# Mutating a nanobody against a Nisaea Hpt domain-containing protein

The surface this nanobody (VHH) covers on its target, an Hpt domain-containing protein from Nisaea, consists of two helical stretches and the loop between them. It mixes small, hydrophobic and charged side chains. All structures and binding effects here are computed, and none is measured.

Target sequence: MSPAVLRRLEAVVNESRERFVVDLAGRLRTLRAAVQELIDGNMEQRDLLSLVFDESLQIKGMGGTIGYNVLSLIATTLNDFVTGRTKIGRIQFEILQLHIDAMYVVIADRITDNGGILEDQVLSGLRTAVRKFG

Starting binder: EVQLVESGGGLVQAGGSLRLSCAASGSLLNSLLMRWYRQAPGKQRELVASITSSGSTDYVDSVKGRFTISRDNAENTLYLQMNSLKPEDTAVYYCWDFVRGARAGSYWGQGTQVTVSS

Predicted starting complex, target first:
Amino acid sequence: MSPAVLRRLEAVVNESRERFVVDLAGRLRTLRAAVQELIDGNMEQRDLLSLVFDESLQIKGMGGTIGYNVLSLIATTLNDFVTGRTKIGRIQFEILQLHIDAMYVVIADRITDNGGILEDQVLSGLRTAVRKFG
Amino acid sequence: EVQLVESGGGLVQAGGSLRLSCAASGSLLNSLLMRWYRQAPGKQRELVASITSSGSTDYVDSVKGRFTISRDNAENTLYLQMNSLKPEDTAVYYCWDFVRGARAGSYWGQGTQVTVSS
């Protein structure tokens, strides 16, 4: 394989990862905004939970595609948590918020090249919360 | 920045019809949920109708069968067709848009007055 072909392949892969990160950030911003609209009384739980189901499913797939297993795991746990629900209590709502914030932290950790230490701490905290209150 | 401008309000006799428009400055392809709200003098603002990006609609019971929410993505405009108007429908009507992506969040129009006389 020629060096020019290899450089072109690497550029395509890098551009694809950048587009995934931008798309993931937009999806997380959307989820955070939707949570705020629920708190402000402008969104019903049914609509929030439907949005969370759809977005977490997309994030799960995207994370799996680029090999970002921690992100995919958080998204899968969130998707399972909301599957089939049209309403939730206060504690479950806090668990939902925790998952959204956790995905933000792990994406930010990757973007800032902060290593994997935050990912391990985040996963441990989420597993504890879901086990205890889920 | 998303801006919403309502129009089409006015004075109408009971039993009459009005069509409200809400022109959005941005593409409605990013609008996940759009709504019409209304606020009568001395009352809290209330939801009237909702439409999702897939076209699914919902209405408060008091307007079902009389009001129709619709959206035109090509014209970036949300509509509320109001038929069989009653004096109880008198209010300022507001457009609301929940946008996804980089500008994610909710946006409000300034409102348009609807007055239904008996």
């Amino acid at each position: 394989m020629s060096p020019a072909v290899l450089r072109r392949l690497e550029a395509v892969v890098n551009e694809s990862r950048e587009r995934f990160v931008v798309d993931l950030a937009g999806r997380l911003r959307t989820l955070r905004a939707a949570v705020q609209e629920l708190i402000d009384g402008n969104m019903e739980q049914r609509d929030l939970l439907s949005l969370v189901f759809d977005e977490s499913l997309q994030i799960k797939g995207m994370g799996g595609t680029i090999g970002y297993n921690v992100l995919s795991l958080i998204a899968t746990t969130l998707n399972d948590f909301v599957t089939g629900r049209t309403k939730i209590g206060r504690i479950q709502f806090e668990i939902l918020q925790l998952h959204i914030d956790a995905m933000y932290v792990v994406i930010a950790d990757r973007i800032t090249d902060n290593g994997g230490i935050l990912e391990d701490q985040v996963l441990s905290g989420l597993r504890t919360a879901v086990r205890k209150f889920g | 920045e998303v801006q919403l401008v309502e129009s089409g309000g006015g004075l109408v006799q009971a039993g009459g019809s009005l069509r409200l428009s809400c022109a959005a400055s941005g593409s409605l392809l990013n609008s996940l949920l759009m709504r019409w709200y209304r606020q009568a003098p001395g009352k809290q603002r209330e939801l009237v109708a909702s439409i999702t990006s897939s076209g699914s609609t919902d209405y408060v019971d008091s307007v079902k069968g009389r009001f129709t929410i619709s959206r035109d993505n090509a014209e970036n405009t949300l509509y509320l067709q109001m038929n069989s108007l009653k004096p109880e429908d008198t209010a300022v009507y507001y457009c609301w848009d929940f946008v996804r992506g980089a500008r994610a969040g909710s946006y409000w129009g300034q409102g348009t007055q609807v007055t239904v006389s008996s």

Numbering is sequential along each chain, without an antibody scheme. Mutations are always in the binder, and each variant is built on and compared with the baseline, the best design so far.

## 1. Trp96Glu

The Trp96Glu variant's predicted affinity for the target decreases. In CDR3, Trp96 lies against target Glu37 and Asn42, whereas the variant has no reliable placement. Glutamate probably hurts by replacing a broad ring with a negative charge near Glu37.

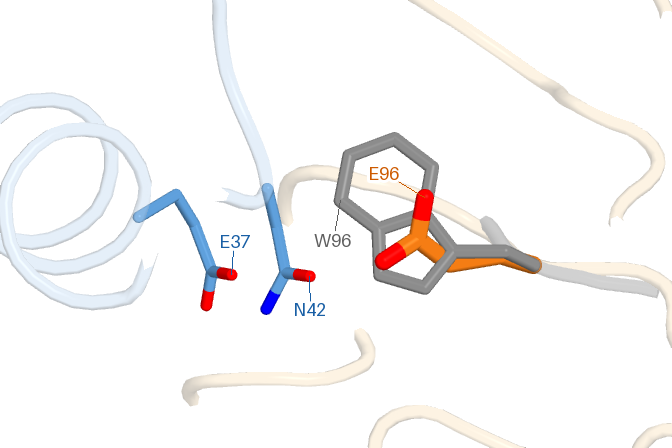
Trp96Glu overlaid on the baseline pose near target Glu37 and Asn42, with the old side chain gray, the new one orange and target residues blue. Here and below, any dashes link polar atoms that lie close in one sampled model; the discussion ignores those that don't recur across predictions.

## 2. Ala102Val and Ala104Pro

According to the prediction, Ala102Val with Ala104Pro makes the binder much worse at holding the target. In CDR3, Ala102 grazes target Arg29, and Ala104 rests on Arg29 and Thr30. No convincing complex emerges. Added bulk or proline's constrained backbone could disturb the loop, but the two effects cannot be separated.

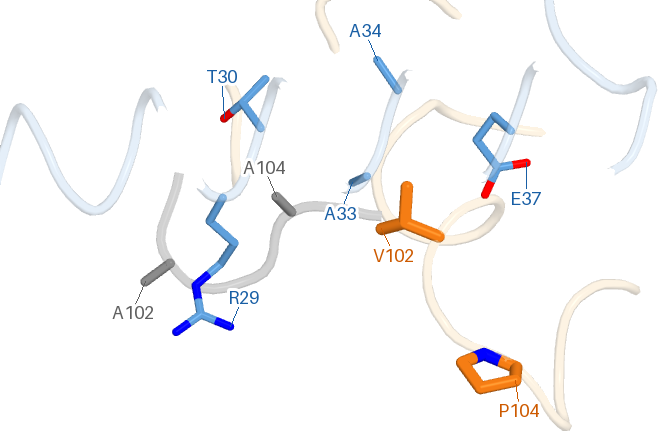
Ala102Val and Ala104Pro overlaid on the baseline pose, with target Arg29, Thr30 and Ala33.

## 3. Phe98Val

Phe98Val is a large predicted regression from the baseline. The CDR3 phenylalanine spans target Thr30, Ala33, Ala34, Glu37 and Met43, and without it the pose is uncertain. Valine is also hydrophobic, but likely too short to cover this patch.

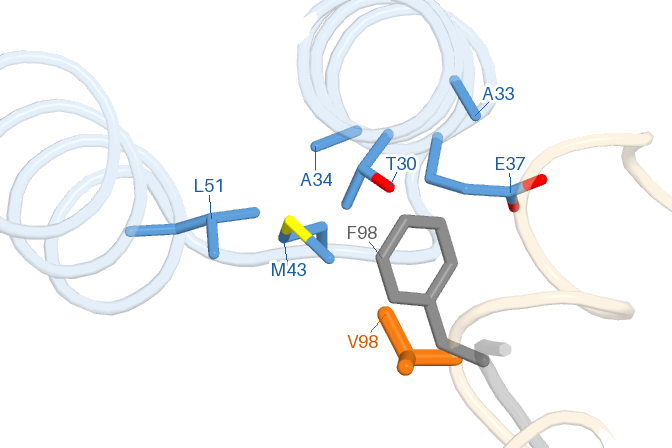
Phe98Val overlaid on the baseline pose, with target Thr30, Ala33, Ala34, Glu37 and Met43.

## 4. Trp96Arg, Ala104Tyr and Ser106Arg

The model gives severely impaired binding for Trp96Arg, Ala104Tyr and Ser106Arg together. These CDR3 mutations replace the tryptophan ring, the alanine against target Arg29 and Thr30, and a serine hydrogen-bonded to target Glu37. Arginines might be expected to suit that glutamate, yet no dependable pose results. Crowding is plausible, though no single mutation can be blamed.

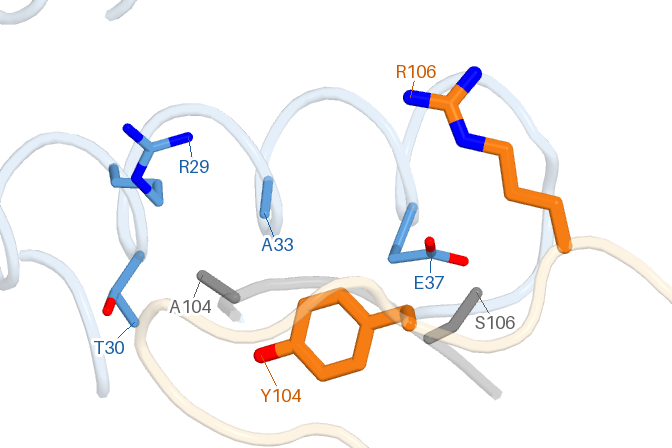
Ala104Tyr and Ser106Arg overlaid on the baseline pose, with target Arg29, Thr30 and Glu37.

## 5. Arg35Lys

With Arg35Lys, computed affinity increases, and this variant becomes the baseline. In CDR1, both arginine and lysine hydrogen-bond to the backbone of target Asn42 and form a salt bridge with Asp47. The unchanged contacts do not explain the gain, although the smaller charged tip may fit more easily.

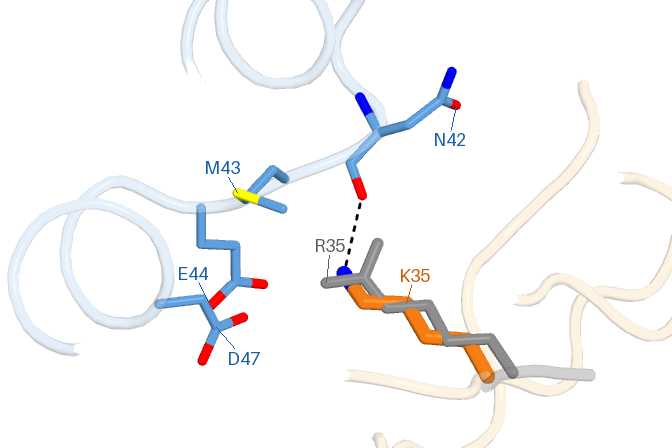
Arg35Lys beside target Asn42, Met43, Glu44 and Asp47.

## 6. Leu32Ala and Arg100Lys

Leu32Ala with Arg100Lys is predicted to make the binder better at holding the target, and both are carried forward. In CDR1, Ala32 gives up leucine's contact with target Leu51. In CDR3, Lys100 keeps the packing on target Thr30 without arginine's close approach to target Arg27. Reduced repulsion could explain the gain, but neither mutation is tested alone.

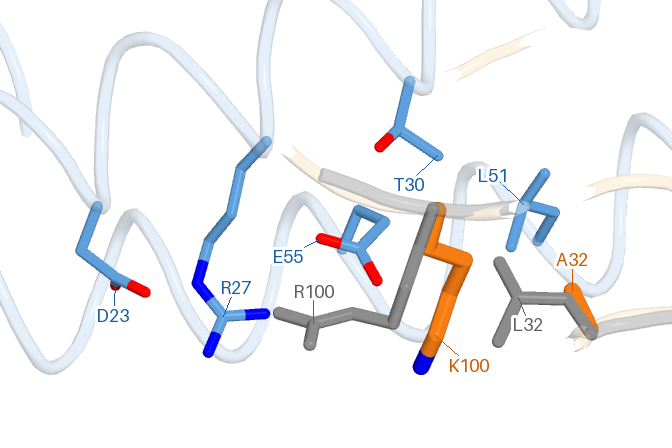
Arg100Lys and Leu32Ala, with target Arg27, Thr30 and Leu51.

## 7. Phe98Met and Ser106Lys

Against the baseline, Phe98Met with Ser106Lys is a steep computed regression. Phe98, which here also reaches target Leu51, yields to a flexible chain, while a long lysine replaces the serine bonded to target Glu37. The binder cannot be placed with confidence. Loss of the flat ring, added length at 106, or both may be responsible.

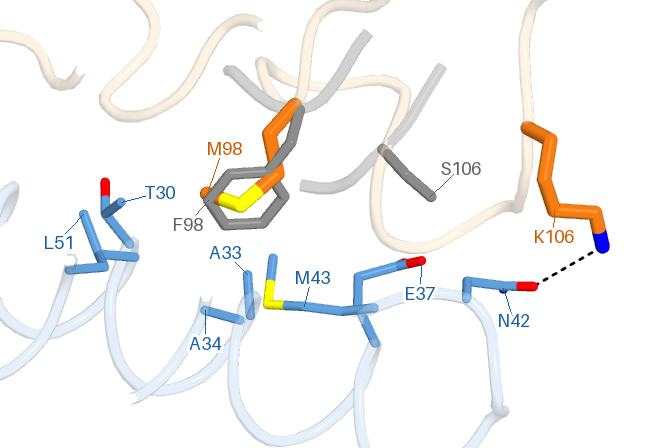
Phe98Met and Ser106Lys, with target Ala34, Glu37, Met43 and Leu51.

## 8. Phe98Tyr, Ala102Trp and Gly105Phe

Model output for Phe98Tyr, Ala102Trp and Gly105Phe shows greatly impaired binding. In the baseline, Phe98 covers its patch, Ala102's backbone hydrogen-bonds to target Arg29, and Gly105 brushes target Ala33. The variant finds no trustworthy pose. Three enlargements may overfill CDR3's space against the helix, so tyrosine alone cannot be judged.

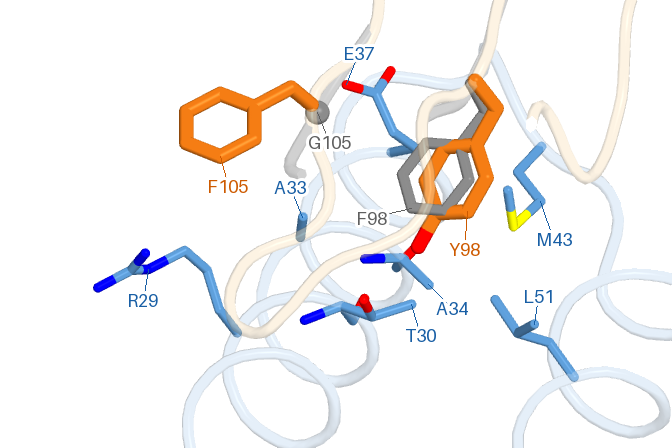
Phe98Tyr and Gly105Phe overlaid on the baseline pose, with target Thr30, Ala33, Ala34 and Met43.

## 9. Lys35Tyr and Ala102Gln

The predicted affinity of the Lys35Tyr, Ala102Gln variant falls sharply. The baseline's bonds to target Asn42 and Arg29 disappear as the binder adopts a different pose. Tyr35 packs against and hydrogen-bonds to target Asp101, while Gln102 touches target Leu98 and bonds to the Gln121 backbone. These new contacts apparently do not compensate for leaving the original site.

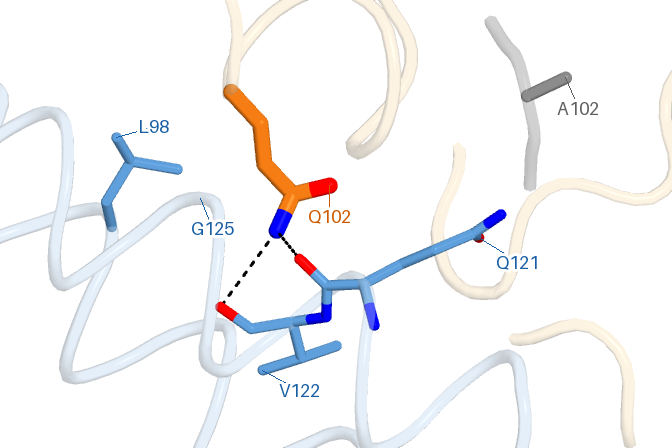
Ala102Gln with the old binder overlaid on the new pose, near target Leu98, Gln121 and Val122.

## 10. Leu33Tyr, Arg103Asn and Ser106Ala

According to the prediction, Leu33Tyr, Arg103Asn and Ser106Ala make the binder better at holding the target, and all three enter the baseline. In CDR1, Tyr33 retains leucine's packing on target Met43 and Asp47 and adds a hydrogen bond to the Asp47 backbone. CDR3 position 103 makes no lasting contact before or after. Ala106 loses serine's bond to target Glu37 but still lies against it.

The binder's framework Tyr37 also gains a bond to the target's Asn42 backbone. A closer fit around the loop may contribute, but no one mutation can take the credit.

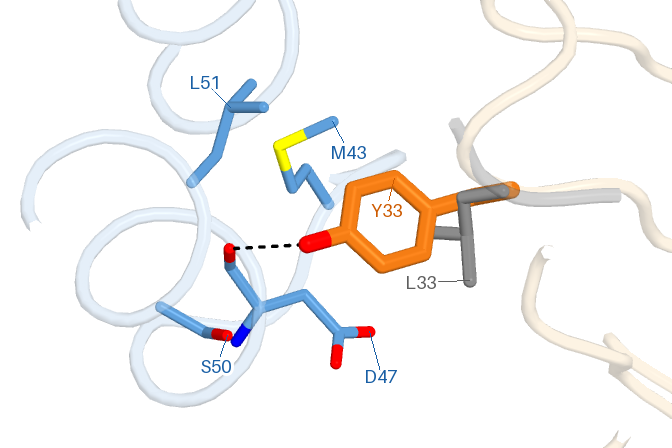
Leu33Tyr beside target Met43, Asp47, Ser50 and Leu51.

## 11. Ala104Glu

Ala104Glu marks a major predicted regression from the baseline. Alanine sits against target Arg29 and Thr30, and although glutamate could in principle pair with the arginine, the pose becomes unreliable. Together with the proline and tyrosine variants, this suggests little room at 104.

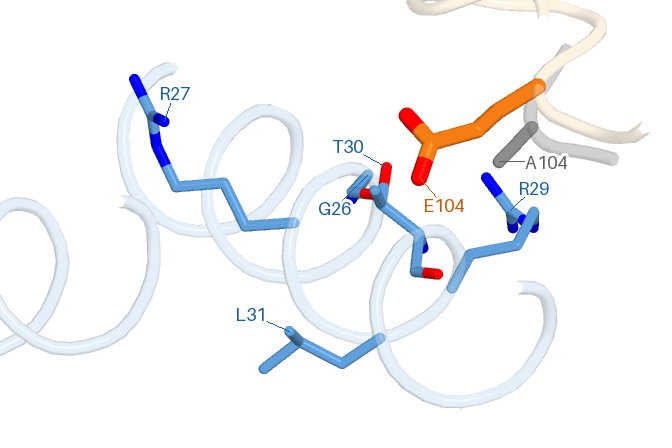
Ala104Glu overlaid on the baseline pose, with target Gly26, Arg29 and Thr30.

## 12. Tyr33Phe

The model shows essentially unaltered binding for Tyr33Phe, so the baseline keeps tyrosine. Phenylalanine loses the bond to target Asp47's backbone, still lies against Met43 and Asp47, and adds Leu51. Either the hydroxyl matters little or the extra packing offsets its loss.

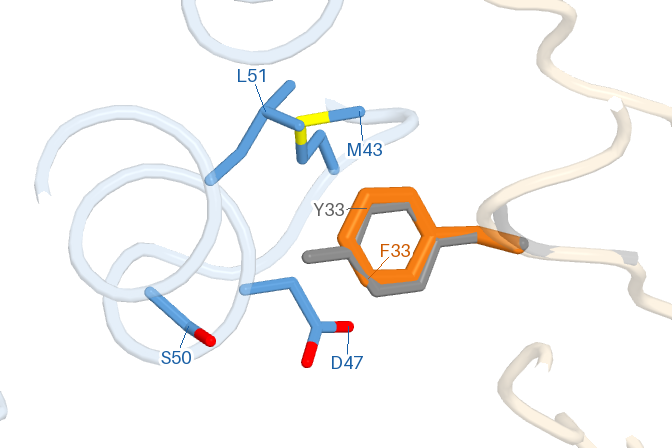
Tyr33Phe beside target Met43, Asp47 and Leu51.

## 13. Tyr33Lys and Ala106Lys

For Tyr33Lys with Ala106Lys, computed affinity drops steeply. Lys33 forms a salt bridge with target Asp47, and Lys106 forms one with target Glu37. However, position 33 loses its Met43 packing and backbone bond, binder Lys35 and Tyr37 release the Asn42 backbone, and Trp96 leaves Glu37. The charge pairs seem to cost more in overall fit than they return.

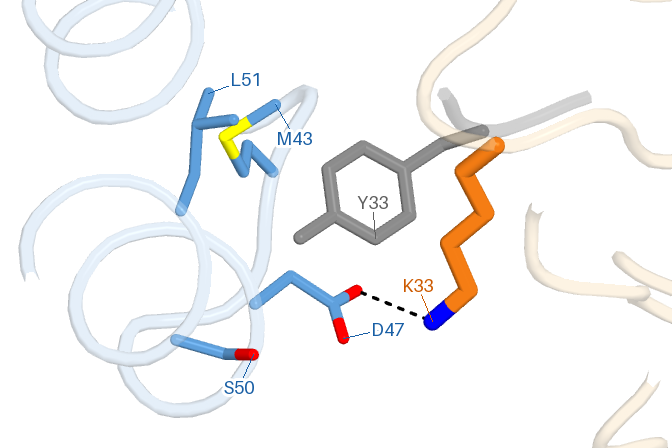
Tyr33Lys beside target Met43, Asp47 and Leu51.

## 14. Ala106Leu

Ala106Leu is predicted to make the binder far worse at holding the target. Alanine rests on target Glu37, whereas leucine leaves no credible pose. Since the arginine and lysine variants also fare badly, size is the likeliest shared problem.

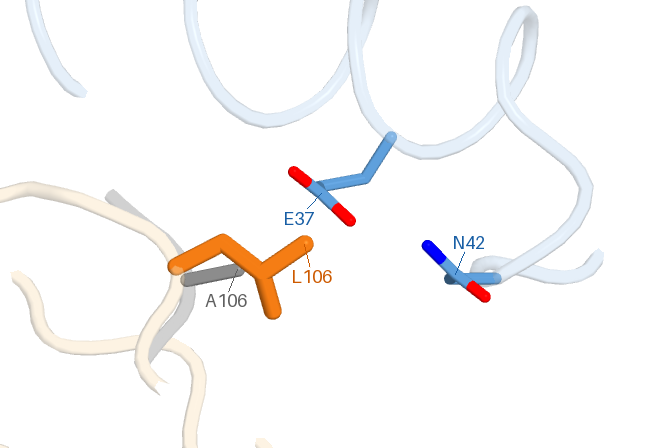
Ala106Leu overlaid on the baseline pose, with target Glu37 and Asn42.

## 15. Lys35Arg

The reversion Lys35Arg is a predicted regression from the baseline. Both residues bond to the target's Asn42 backbone, and arginine adds a salt bridge to Asp47 that lysine lacks in this baseline. The contacts therefore do not explain the loss, but the preference for lysine matches variant 5.

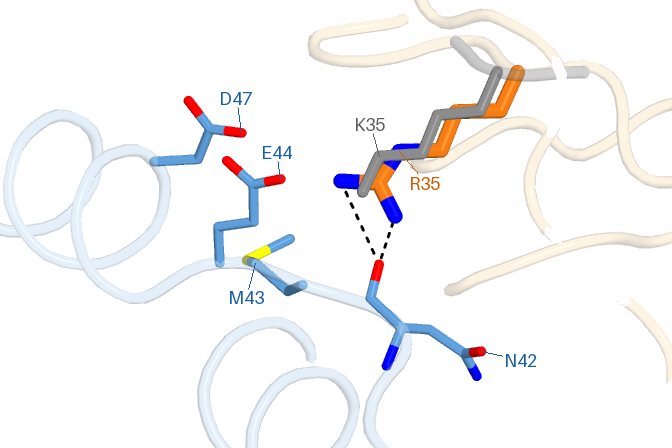
Lys35Arg beside target Asn42, Glu44 and Asp47.

## 16. Trp96His and Gly101Asp

Modelled binding is impaired for Trp96His with Gly101Asp. His96 trades packing on target Glu37 and Asn42 for a hydrogen bond to Glu37, while CDR3's Asp101 preserves glycine's backbone bond to target Thr30. Lost ring area would agree with variant 1, though aspartate may also strain the loop.

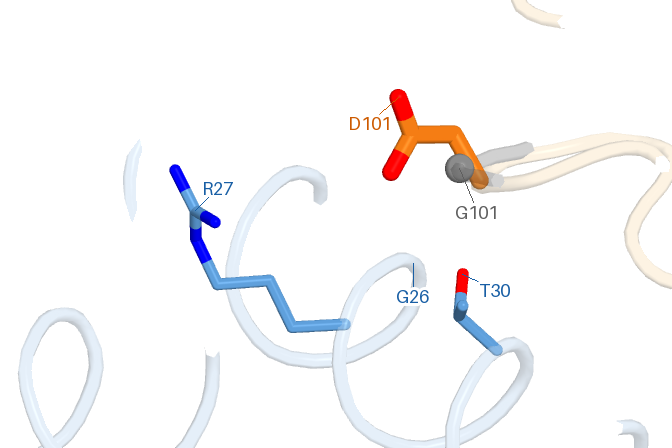
Gly101Asp beside target Gly26, Arg27 and Thr30.

## Final design and target preferences

The best design is variant 10, carrying Leu32Ala, Leu33Tyr, Arg35Lys, Arg100Lys, Arg103Asn and Ser106Ala. Its predicted binding is far better than the starting binder's, and its interface is modelled with confidence.

Final binder: EVQLVESGGGLVQAGGSLRLSCAASGSLLNSAYMKWYRQAPGKQRELVASITSSGSTDYVDSVKGRFTISRDNAENTLYLQMNSLKPEDTAVYYCWDFVKGANAGAYWGQGTQVTVSS

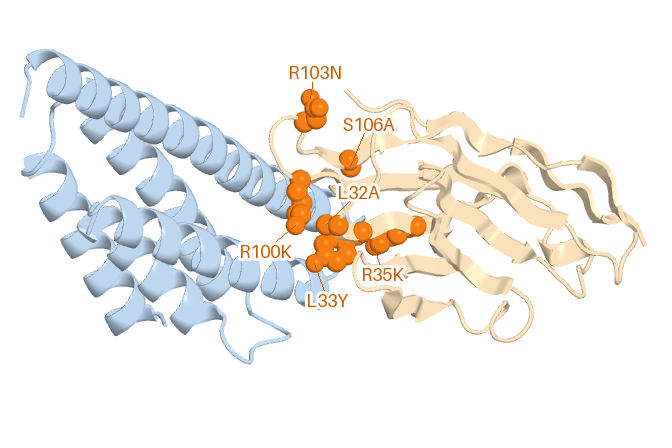
The final complex, with the target pale blue, the binder pale orange and side chains that differ from the start as orange spheres.

The predictions favor an aromatic core: binder Phe98 across the target patch from Thr30 to Leu51, Trp96 against Glu37 and Asn42, and tyrosine or phenylalanine at 33 against Met43 and Asp47. They prefer lysine to arginine at 35, which bonds to the target's Asn42 backbone alongside framework Tyr37, while framework Trp108 lies against the same asparagine.

Along the target's Arg29–Glu37 helix, they favor small binder residues, most clearly alanine at 104 and alanine or serine at 106. Gly101 and Ala102 supply backbone hydrogen bonds and Lys100 rests on target Thr30, though these positions are only varied in combinations.

The changes to avoid are shrinking the rings at 96 and 98, enlarging 104 or 106, and giving up packing for charge pairs, since added salt bridges do not by themselves improve predicted binding here.